# Reading a nanobody interface, one mutant at a time

A lone tryptophan sits near the N-terminus of the target, a helix-turn-helix (HTH) iclR-type domain-containing protein from unclassified Candidatus Bathyarchaeota. The binder is a nanobody (VHH), numbered sequentially along its chain. Every structure and change in binding described here is computed by a model that judges predicted interfaces, and none is measured.

Target sequence: MVKWSEVLKNVSPKTSQFKVLTYLAFKGASQPAEISTDTGIPAGTVRPALRTLLDKGYAEQHENGGYSSLVPFTDIVSHLYSVNKK

Starting nanobody: QVQLVESGGGLVQAGGSLRLSCAVSGRSLRGYAMGWFRQAPGKEREFVAGILVTNGNTYVADSAKGRFTISRDNAKNSVYLQMDSLKPEDTALYYCAAGRLRLGPDGEVVVEYNYWGQGTQVTVSS

Here is the predicted structure of the unmutated complex.
């Protein structure tokens, strides 16, 4: 039921945190090294981006050290579609 | 299979305090956001306060800032709303709700509340 919503914060497509979140939502649970390797984003950028996503509550960390998105991939696709129309 | 049961409502004098509880059963709410909503007679349901279960971050509606505090106890799978300095205009049916994060086409991140309790009545007398 999508009747009551609360806006937390916007996520800009240009940021490393958005790119990392997109990877997690698409690929599923991933380690920081996997993220860095597959996206080409340097590890020194991936780890702070993950920290930010955890702090905002958009991602969670599992016991094995892997990270997952809490934002559905299909929502990210819809947003990117909107942005690209501009 | 997720059930939310509110408790702690009742009749209280203006200026008093009440603590609402929301017990969650059926499954863990890891990855969920929890919230409190209220509906006064003749009014639309409104958001009061919310908490992200994963990191404990809270967000509170302007009408409740400084008076109401949302908290969680993960061991008890429960969420609480501490209501202080109660006013007659706080009289309402209070609902606990659970939901997940969504990203809107315009880039806003919101919580989509899909699970709702039956509500607990709070009545504040003057």
């Amino acid at each position: 039921m999508v009747k009551w919503s609360e806006v937390l914060k916007n996520v800009s497509p240009k940021t490393s945190q958005f790119k990392v979140l997109t990877y997690l939502a698409f690929k599923g649970a991933s380690q920081p090294a996997e993220i860095s390797t597959d996206t080409g984003i340097p590890a020194g950028t991936v780890r702070p981006a993950l920290r930010t996503l955890l702090d905002k509550g958009y991602a969670e960390q599992h016991e094995n050290g892997g990270y997952s998105s809490l934002v559905p991939f299909t929502d990210i696709v819809s947003h990117l579609y909107s942005v690209n129309k501009k | 299979q997720v059930q939310l049961v509110e408790s702690g409502g009742g009749l209280v004098q203006a200026g008093g305090s009440l603590r609402l509880s929301c017990a969650v059963s059926g499954r863990s709410l890891r990855g969920y956001a929890m919230g409190w909503f209220r509906q006064a007679p003749g009014k639309e349901r409104e958001f009061v306060a919310g908490i992200l279960v994963t990191n404990g971050n809270t967000y509170v509606a302007d009408s409740a800032k400084g008076r109401f505090t949302i908290s969680r106890d993960n061991a008890k799978n429960s969420v609480y709303l501490q209501m202080d300095s109660l006013k007659p205009e706080d009289t309402a049916l209070y609902y606990c709700a659970a939901g997940r994060l969504r990203l809107g086409p315009d880039g806003e991140v919101v919580v989509e509340y899909n699970y709702w309790g039956q509500g607990t009545q709070v009545t504040v007398s003057s």

That tryptophan is W4, and at the start the nanobody's F37, R45, Y113 and W116 gather around it. The binder's CDR1 reaches the target strand around E60, and CDR2 meets target L8 and the helix end at L54 and D55. CDR3 stretches from the target's N-terminal segment to the helix bearing D75 and H79.

Each mutant is built on, and compared with, the working design, meaning the best one so far.

## 1. N to D at position 57, Y to F at position 113

This mutant ranks lower than the starting design, which stays as the working design. In CDR2, binder N57 hydrogen-bonds to the backbone of target D55, while Y113 in CDR3 rests on target W4. Aspartate gives up the amide's hydrogen-bond donor and brings negative charge near an acidic residue, and phenylalanine keeps the ring but drops the hydroxyl. The mutant cannot be placed confidently, so either change could be responsible.

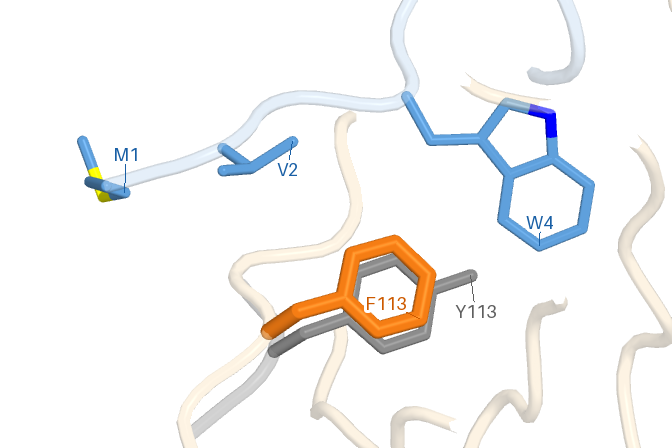
Y to F at binder position 113 near target M1, V2 and W4, with the old side chain gray, the new one orange and the target's residues blue. Throughout, dashed lines are the polar contacts of just the one model drawn; the discussion ignores those that don't recur across predictions.

## 2. R to T at position 30, G to D at position 31

The result is a large predicted loss. Binder R30 forms a salt bridge with target E60 and hydrogen-bonds to H62 and the backbone of Q61, while binder G31 only grazes target E60 and L70. Threonine lacks arginine's reach and charge, and aspartate adds an acid near that glutamate. No reliable pose emerges, plausibly because attraction gives way to repulsion.

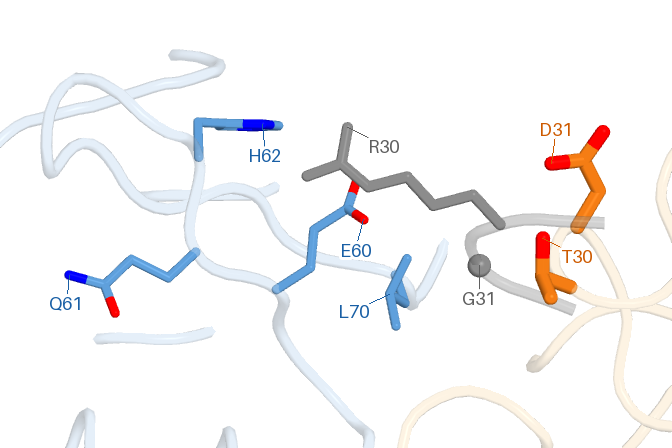
R to T at binder position 30 and G to D at position 31, with target E60, Q61, H62 and L70.

## 3. Y to L at position 59, G to S at position 104

Predicted affinity is higher, and this mutant becomes the working design. Binder Y59 lay against target E6 and L8, whereas the smaller leucine meets W4 in a shifted pose. Binder L52 also gains contact with the tryptophan, F37 and W116 leave it, and F37 and F47 now lie against target V2.

Position 104 only brushes target H79 as either glycine or serine. Repacking around W4 is therefore the more visible explanation, though the two substitutions are not tested apart.

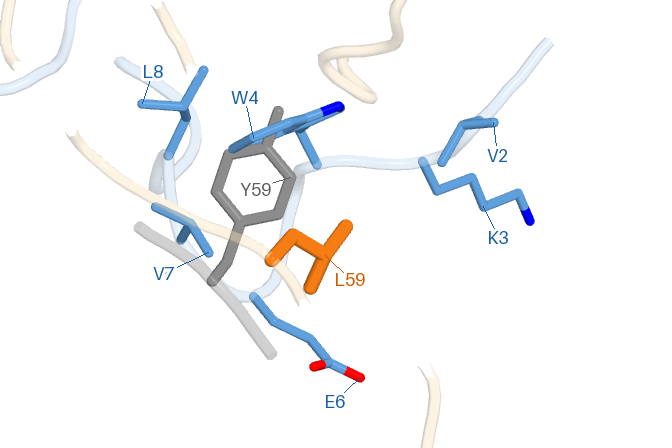
Y to L at binder position 59, with the target's V2, K3, W4, E6, V7 and L8.

## 4. R to N at position 30, N to L at position 55

These substitutions are expected to hurt badly. In the working design, binder R30 still holds target E60 and H62, and binder N55 hydrogen-bonds to the backbone of target D55. Asparagine cannot make a salt bridge, and a leucine side chain cannot make a hydrogen bond. Removing both polar anchors may be why the model finds no convincing placement.

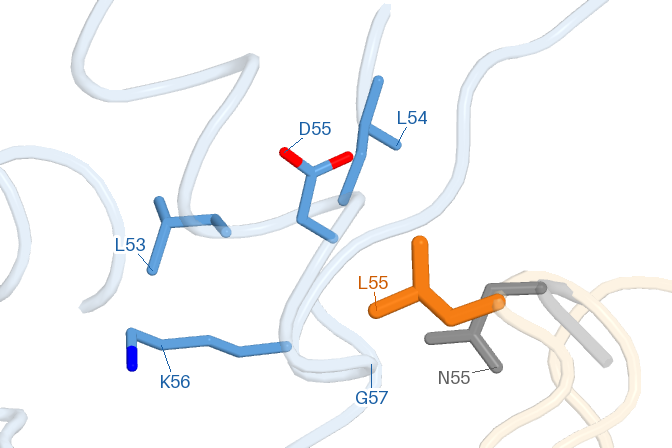
N to L at binder position 55, beside target L53, L54, D55, K56 and G57.

## 5. L to I at position 103, E to K at position 108

The mutant ranks far worse. Binder L103 nestles among target V71, D75, I76 and H79, and its backbone hydrogen-bonds to D75. Isoleucine is just as nonpolar but branches closer to the backbone, which could spoil that fit. Binder E108 lies only lightly against target K3 and S5, yet lysine would put a positive charge near K3. With the pose uncertain, both explanations stay open.

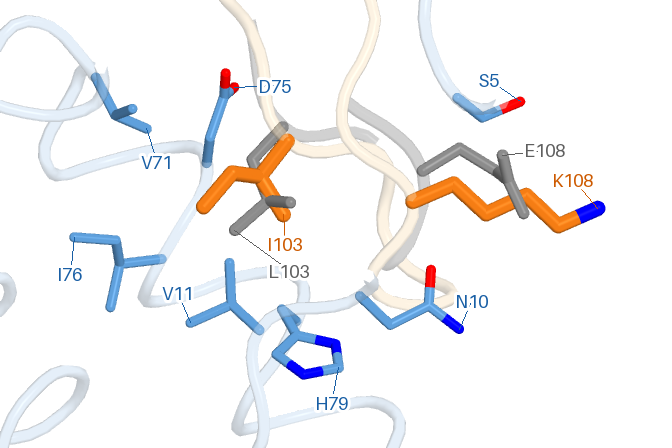
L to I at binder position 103 and E to K at position 108, with target S5, N10, V71, D75, I76 and H79 among the residues drawn.

## 6. N to H at position 57, R to L at position 102

Predicted affinity is much lower. Binder R102 lies along target P72 and D75 and forms a salt bridge with the aspartate, which leucine cannot do. Histidine can donate a hydrogen bond, but its ring may not reach the target D55 backbone as binder N57 does. The model settles on no trustworthy arrangement to show which matters more.

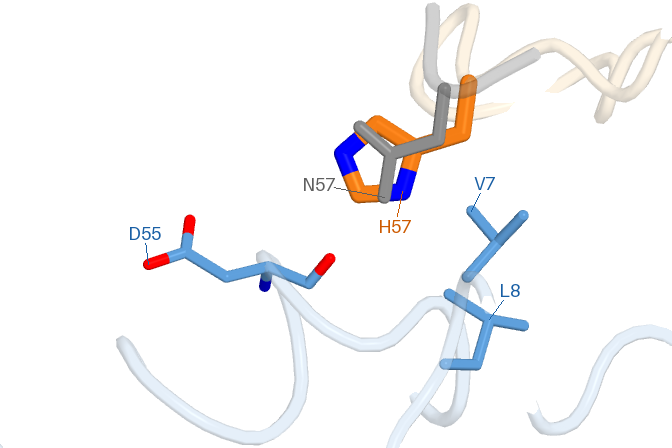
N to H at binder position 57, near target V7, L8 and D55.

## 7. L to R at position 59, G to S at position 107

The ranking is essentially unchanged, so the working design keeps L59 and G107. Binder R59 still lies on target W4 and adds a hydrogen bond to the backbone of K3. Binder G107 bonded to target H79 through its backbone, while S107 bonds to H79, touches K9 and pairs backbones with L8. Binder E108 also gains target V7.

In exchange, binder L103 leaves target V71 and I76, and binder P105 loses its bond to H79. The new contacts seem only to offset the lost ones.

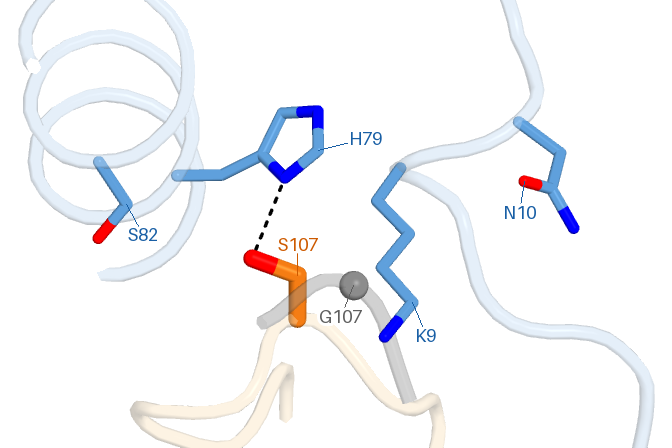
G to S at binder position 107, with target K9, N10, H79 and S82.

## 8. R to K at position 102, Y to V at position 113

This pair brings a steep predicted loss and no dependable pose. Lysine keeps the charge that binder R102 offers target D75, but it is shorter and lacks arginine's flat hydrogen-bonding group. Valine removes the ring that binder Y113 now rests on target V2. Since both change together, this does not show that lysine alone would fail.

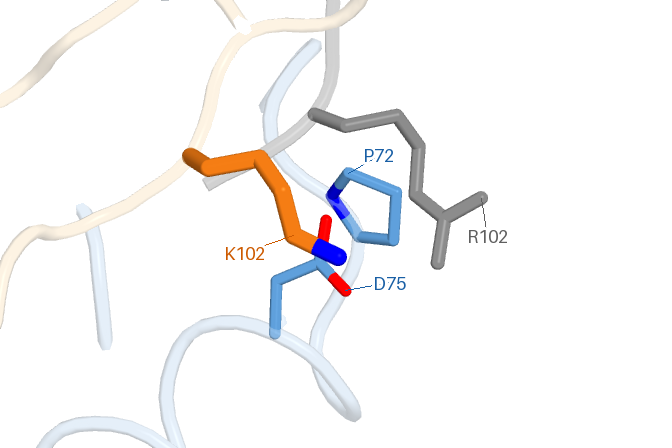
R to K at binder position 102, next to target P72 and D75.

## 9. L to V at position 52, V to N at position 111

The mutant ranks much lower. Binder L52 and V111 both press on target W4, and V111 also pairs its backbone with target V2. Shortening one side chain and making the other polar probably strips nonpolar cover from the tryptophan, although the predicted complex is too uncertain to confirm it.

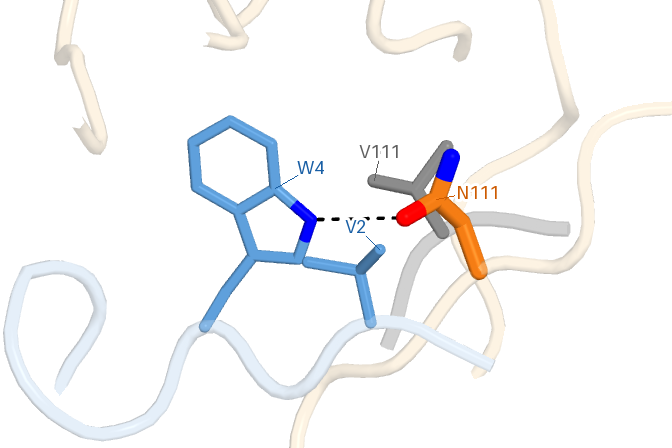
V to N at binder position 111, with target V2 and W4.

## 10. S to E at position 104, P to V at position 105

This is a large predicted gain, and both substitutions enter the working design. The backbone of binder P105 bonded to target H79 and S82, whereas valine keeps the H79 bond and settles against S78. Elsewhere, binder R30 gains packing on target H62 and the V109 backbone bonds to target S5, while binder L101 leaves target Y58.

Binder E104, like the serine before it, scarcely meets target H79. These modest changes do not readily explain so large a gain.

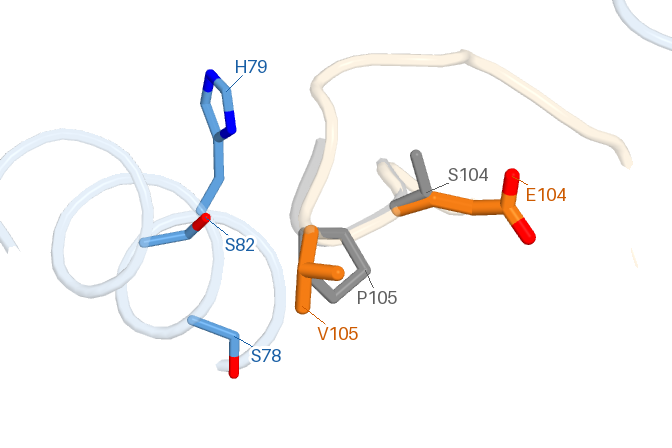
S to E at binder position 104 and P to V at position 105, alongside target S78, H79 and S82.

## 11. G to Y at position 31, V to I at position 111

Together these are expected to hurt considerably. Binder I111 keeps valine's contact with target W4 and shows a backbone pairing with V2. Binder G31 sat just within reach of target E60 and L70, but tyrosine finds no stable partner. Its neighbor R30 loses its hold on target H62, and binder L101 loses target L8. The bulky ring may disturb CDR1, though isoleucine could share the blame.

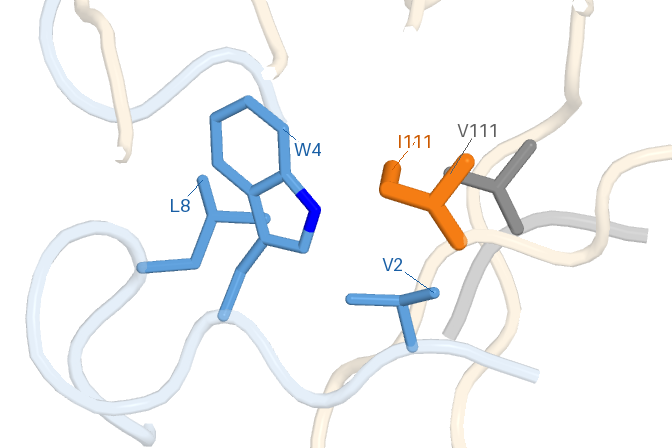
V to I at binder position 111, with target V2, W4 and L8.

## 12. V to W at position 110

The mutant ranks higher and becomes the working design. Binder W110 lies over the same target residues as valine did, M1, V2 and K3. Binder L101 gains target V71 and Y113 gains a hydrogen bond to target W4, while R30 gives up its packing on target H62.

This single substitution earns the credit itself. A likely reason is that the broad indole covers the target's N-terminus more fully than valine can.

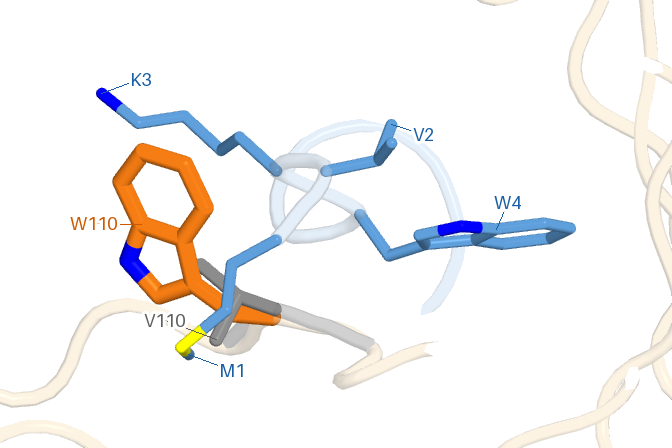
V to W at binder position 110, beside target M1, V2, K3 and W4.

## 13. L to F at position 59, V to A at position 111

Predicted affinity falls sharply. Binder L59 touches target W4, E6 and V7, but phenylalanine retains only W4. Alanine still meets W4 but loses valine's backbone pairing with target V2.

Binder L52 and L101 both leave target L8, and L101 also leaves V71. New contacts from binder L103 to target L8, and from the G107 backbone to target L8 and K9, evidently do not compensate. A rigid ring and a shortened side chain may together unsettle the packing around the tryptophan.

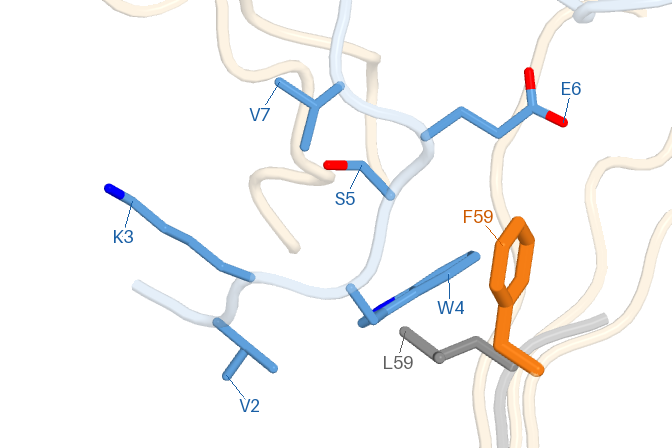
L to F at binder position 59, with the target segment from V2 to V7.

## 14. V to P at position 105

Restoring proline leaves predicted affinity about level, and the working design keeps valine. Either residue rests on target S78 and bonds through its backbone to H79. This suggests that the gain in mutant 10 owes more to binder E104 than to V105, although the design has since acquired W110 and the contacts offer no clear mechanism.

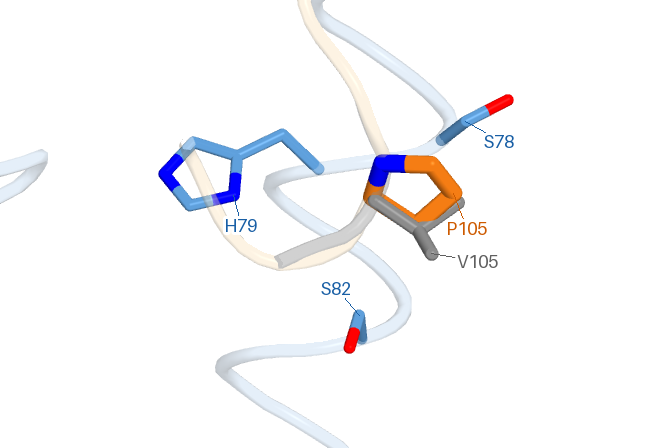
V to P at binder position 105, with target S78, H79 and S82.

## 15. N to Y at position 57, E to I at position 112

This mutant ranks far below the working design. Locally little changes: binder Y57 still touches target V7 and bonds to the D55 backbone, and I112 lies on target M1 as glutamate did.

Farther off, binder L101 loses target L70 and V71, and Y113 loses its bond to target W4, while the V105 backbone gains one to target S82. The cost may come from these distant shifts, since the substituted positions' own contacts do not explain it.

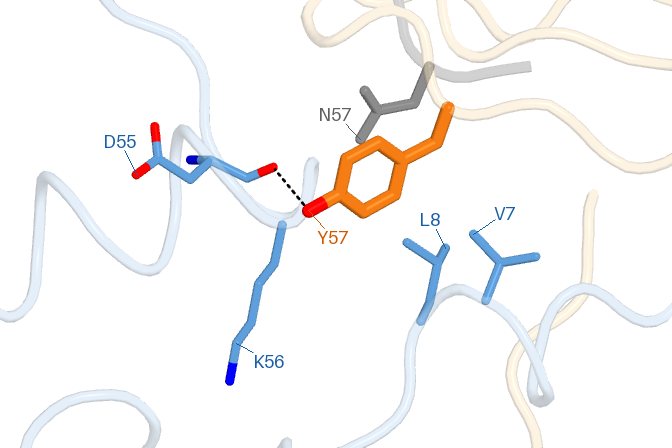
N to Y at binder position 57, near target V7, L8, D55 and K56.

## 16. L to R at position 103

This one substitution causes a large predicted loss, leaving no credible pose. Binder L103 fits against target V71, I76 and H79, with its backbone bonded to D75. A long, charged arginine is probably hard to accommodate in this largely nonpolar spot, even with an aspartate nearby.

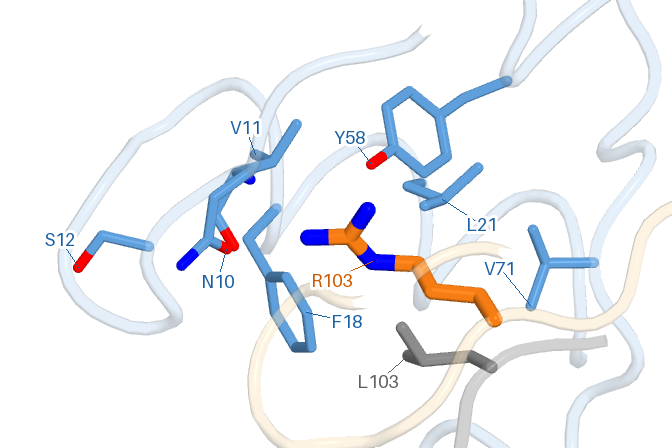
L to R at binder position 103, laid onto the earlier design's pose, with target N10, F18, L21, Y58 and V71 among the residues drawn.

## 17. I to F at position 51, R to I at position 102

The pair ranks much worse. Binder I51 has only a glancing contact with target W4, so a larger ring there might mainly disturb the nanobody's own packing. Isoleucine at 102 cannot keep arginine's salt bridge to target D75, and may not reach M1 as arginine now does. The pose is unresolved, so neither idea can be checked.

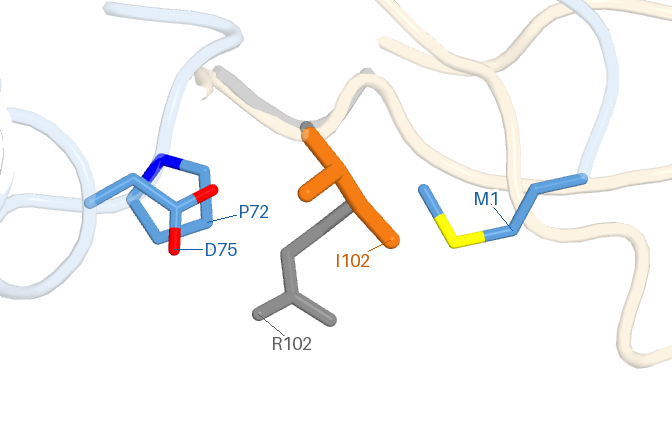
R to I at binder position 102, laid onto the earlier design's pose, with target M1, P72 and D75.

## The final design

The best design overall is mutant 12, which ranks far better than the start and has a confidently predicted interface. It carries Y to L at position 59, G to E at 104 (by way of serine), P to V at 105 and V to W at 110.

Final nanobody: QVQLVESGGGLVQAGGSLRLSCAVSGRSLRGYAMGWFRQAPGKEREFVAGILVTNGNTLVADSAKGRFTISRDNAKNSVYLQMDSLKPEDTALYYCAAGRLRLEVDGEVWVEYNYWGQGTQVTVSS

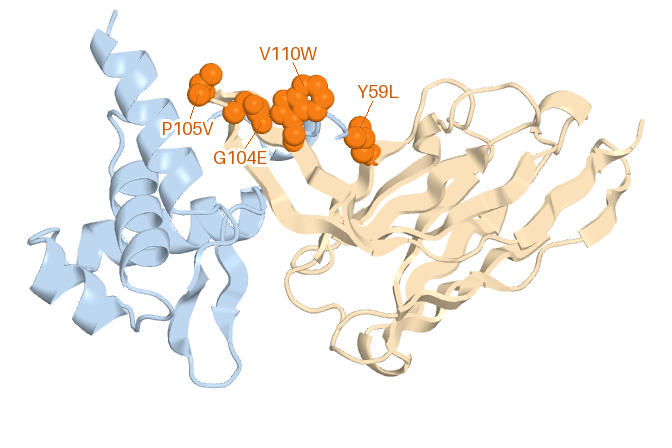
The whole final complex, with the target pale blue, the binder pale orange and the side chains that differ from the start as orange spheres.

## What this target wants from a binder

At the target's N-terminus, the predictions favor close nonpolar packing. Binder L52, L59 and V111 surround target W4, while F37, F47 and Y113 cover V2, and the backbones of V109 and V111 pair with this segment. Tryptophan is preferred to valine at position 110. Mutants with a smaller, larger or polar residue at 111 all rank lower, though each has a second change.

At the target helix bearing D75 and H79, the predictions favor binder L103 against V71 and I76, with L101 close by, and arginine at 103 is the clearest thing to avoid. Valine and proline serve about equally at 105. Glutamate appears favored at 104, for reasons the contacts leave unclear.

The polar anchors are binder R30 on target E60, binder R102 on target D75, and binder N55 and N57 on the target backbone around D55. Every mutant that replaces one ranks lower, always alongside another substitution, so the evidence supports keeping them without showing what each is worth. The same caution applies to avoiding bulk or negative charge at binder position 31.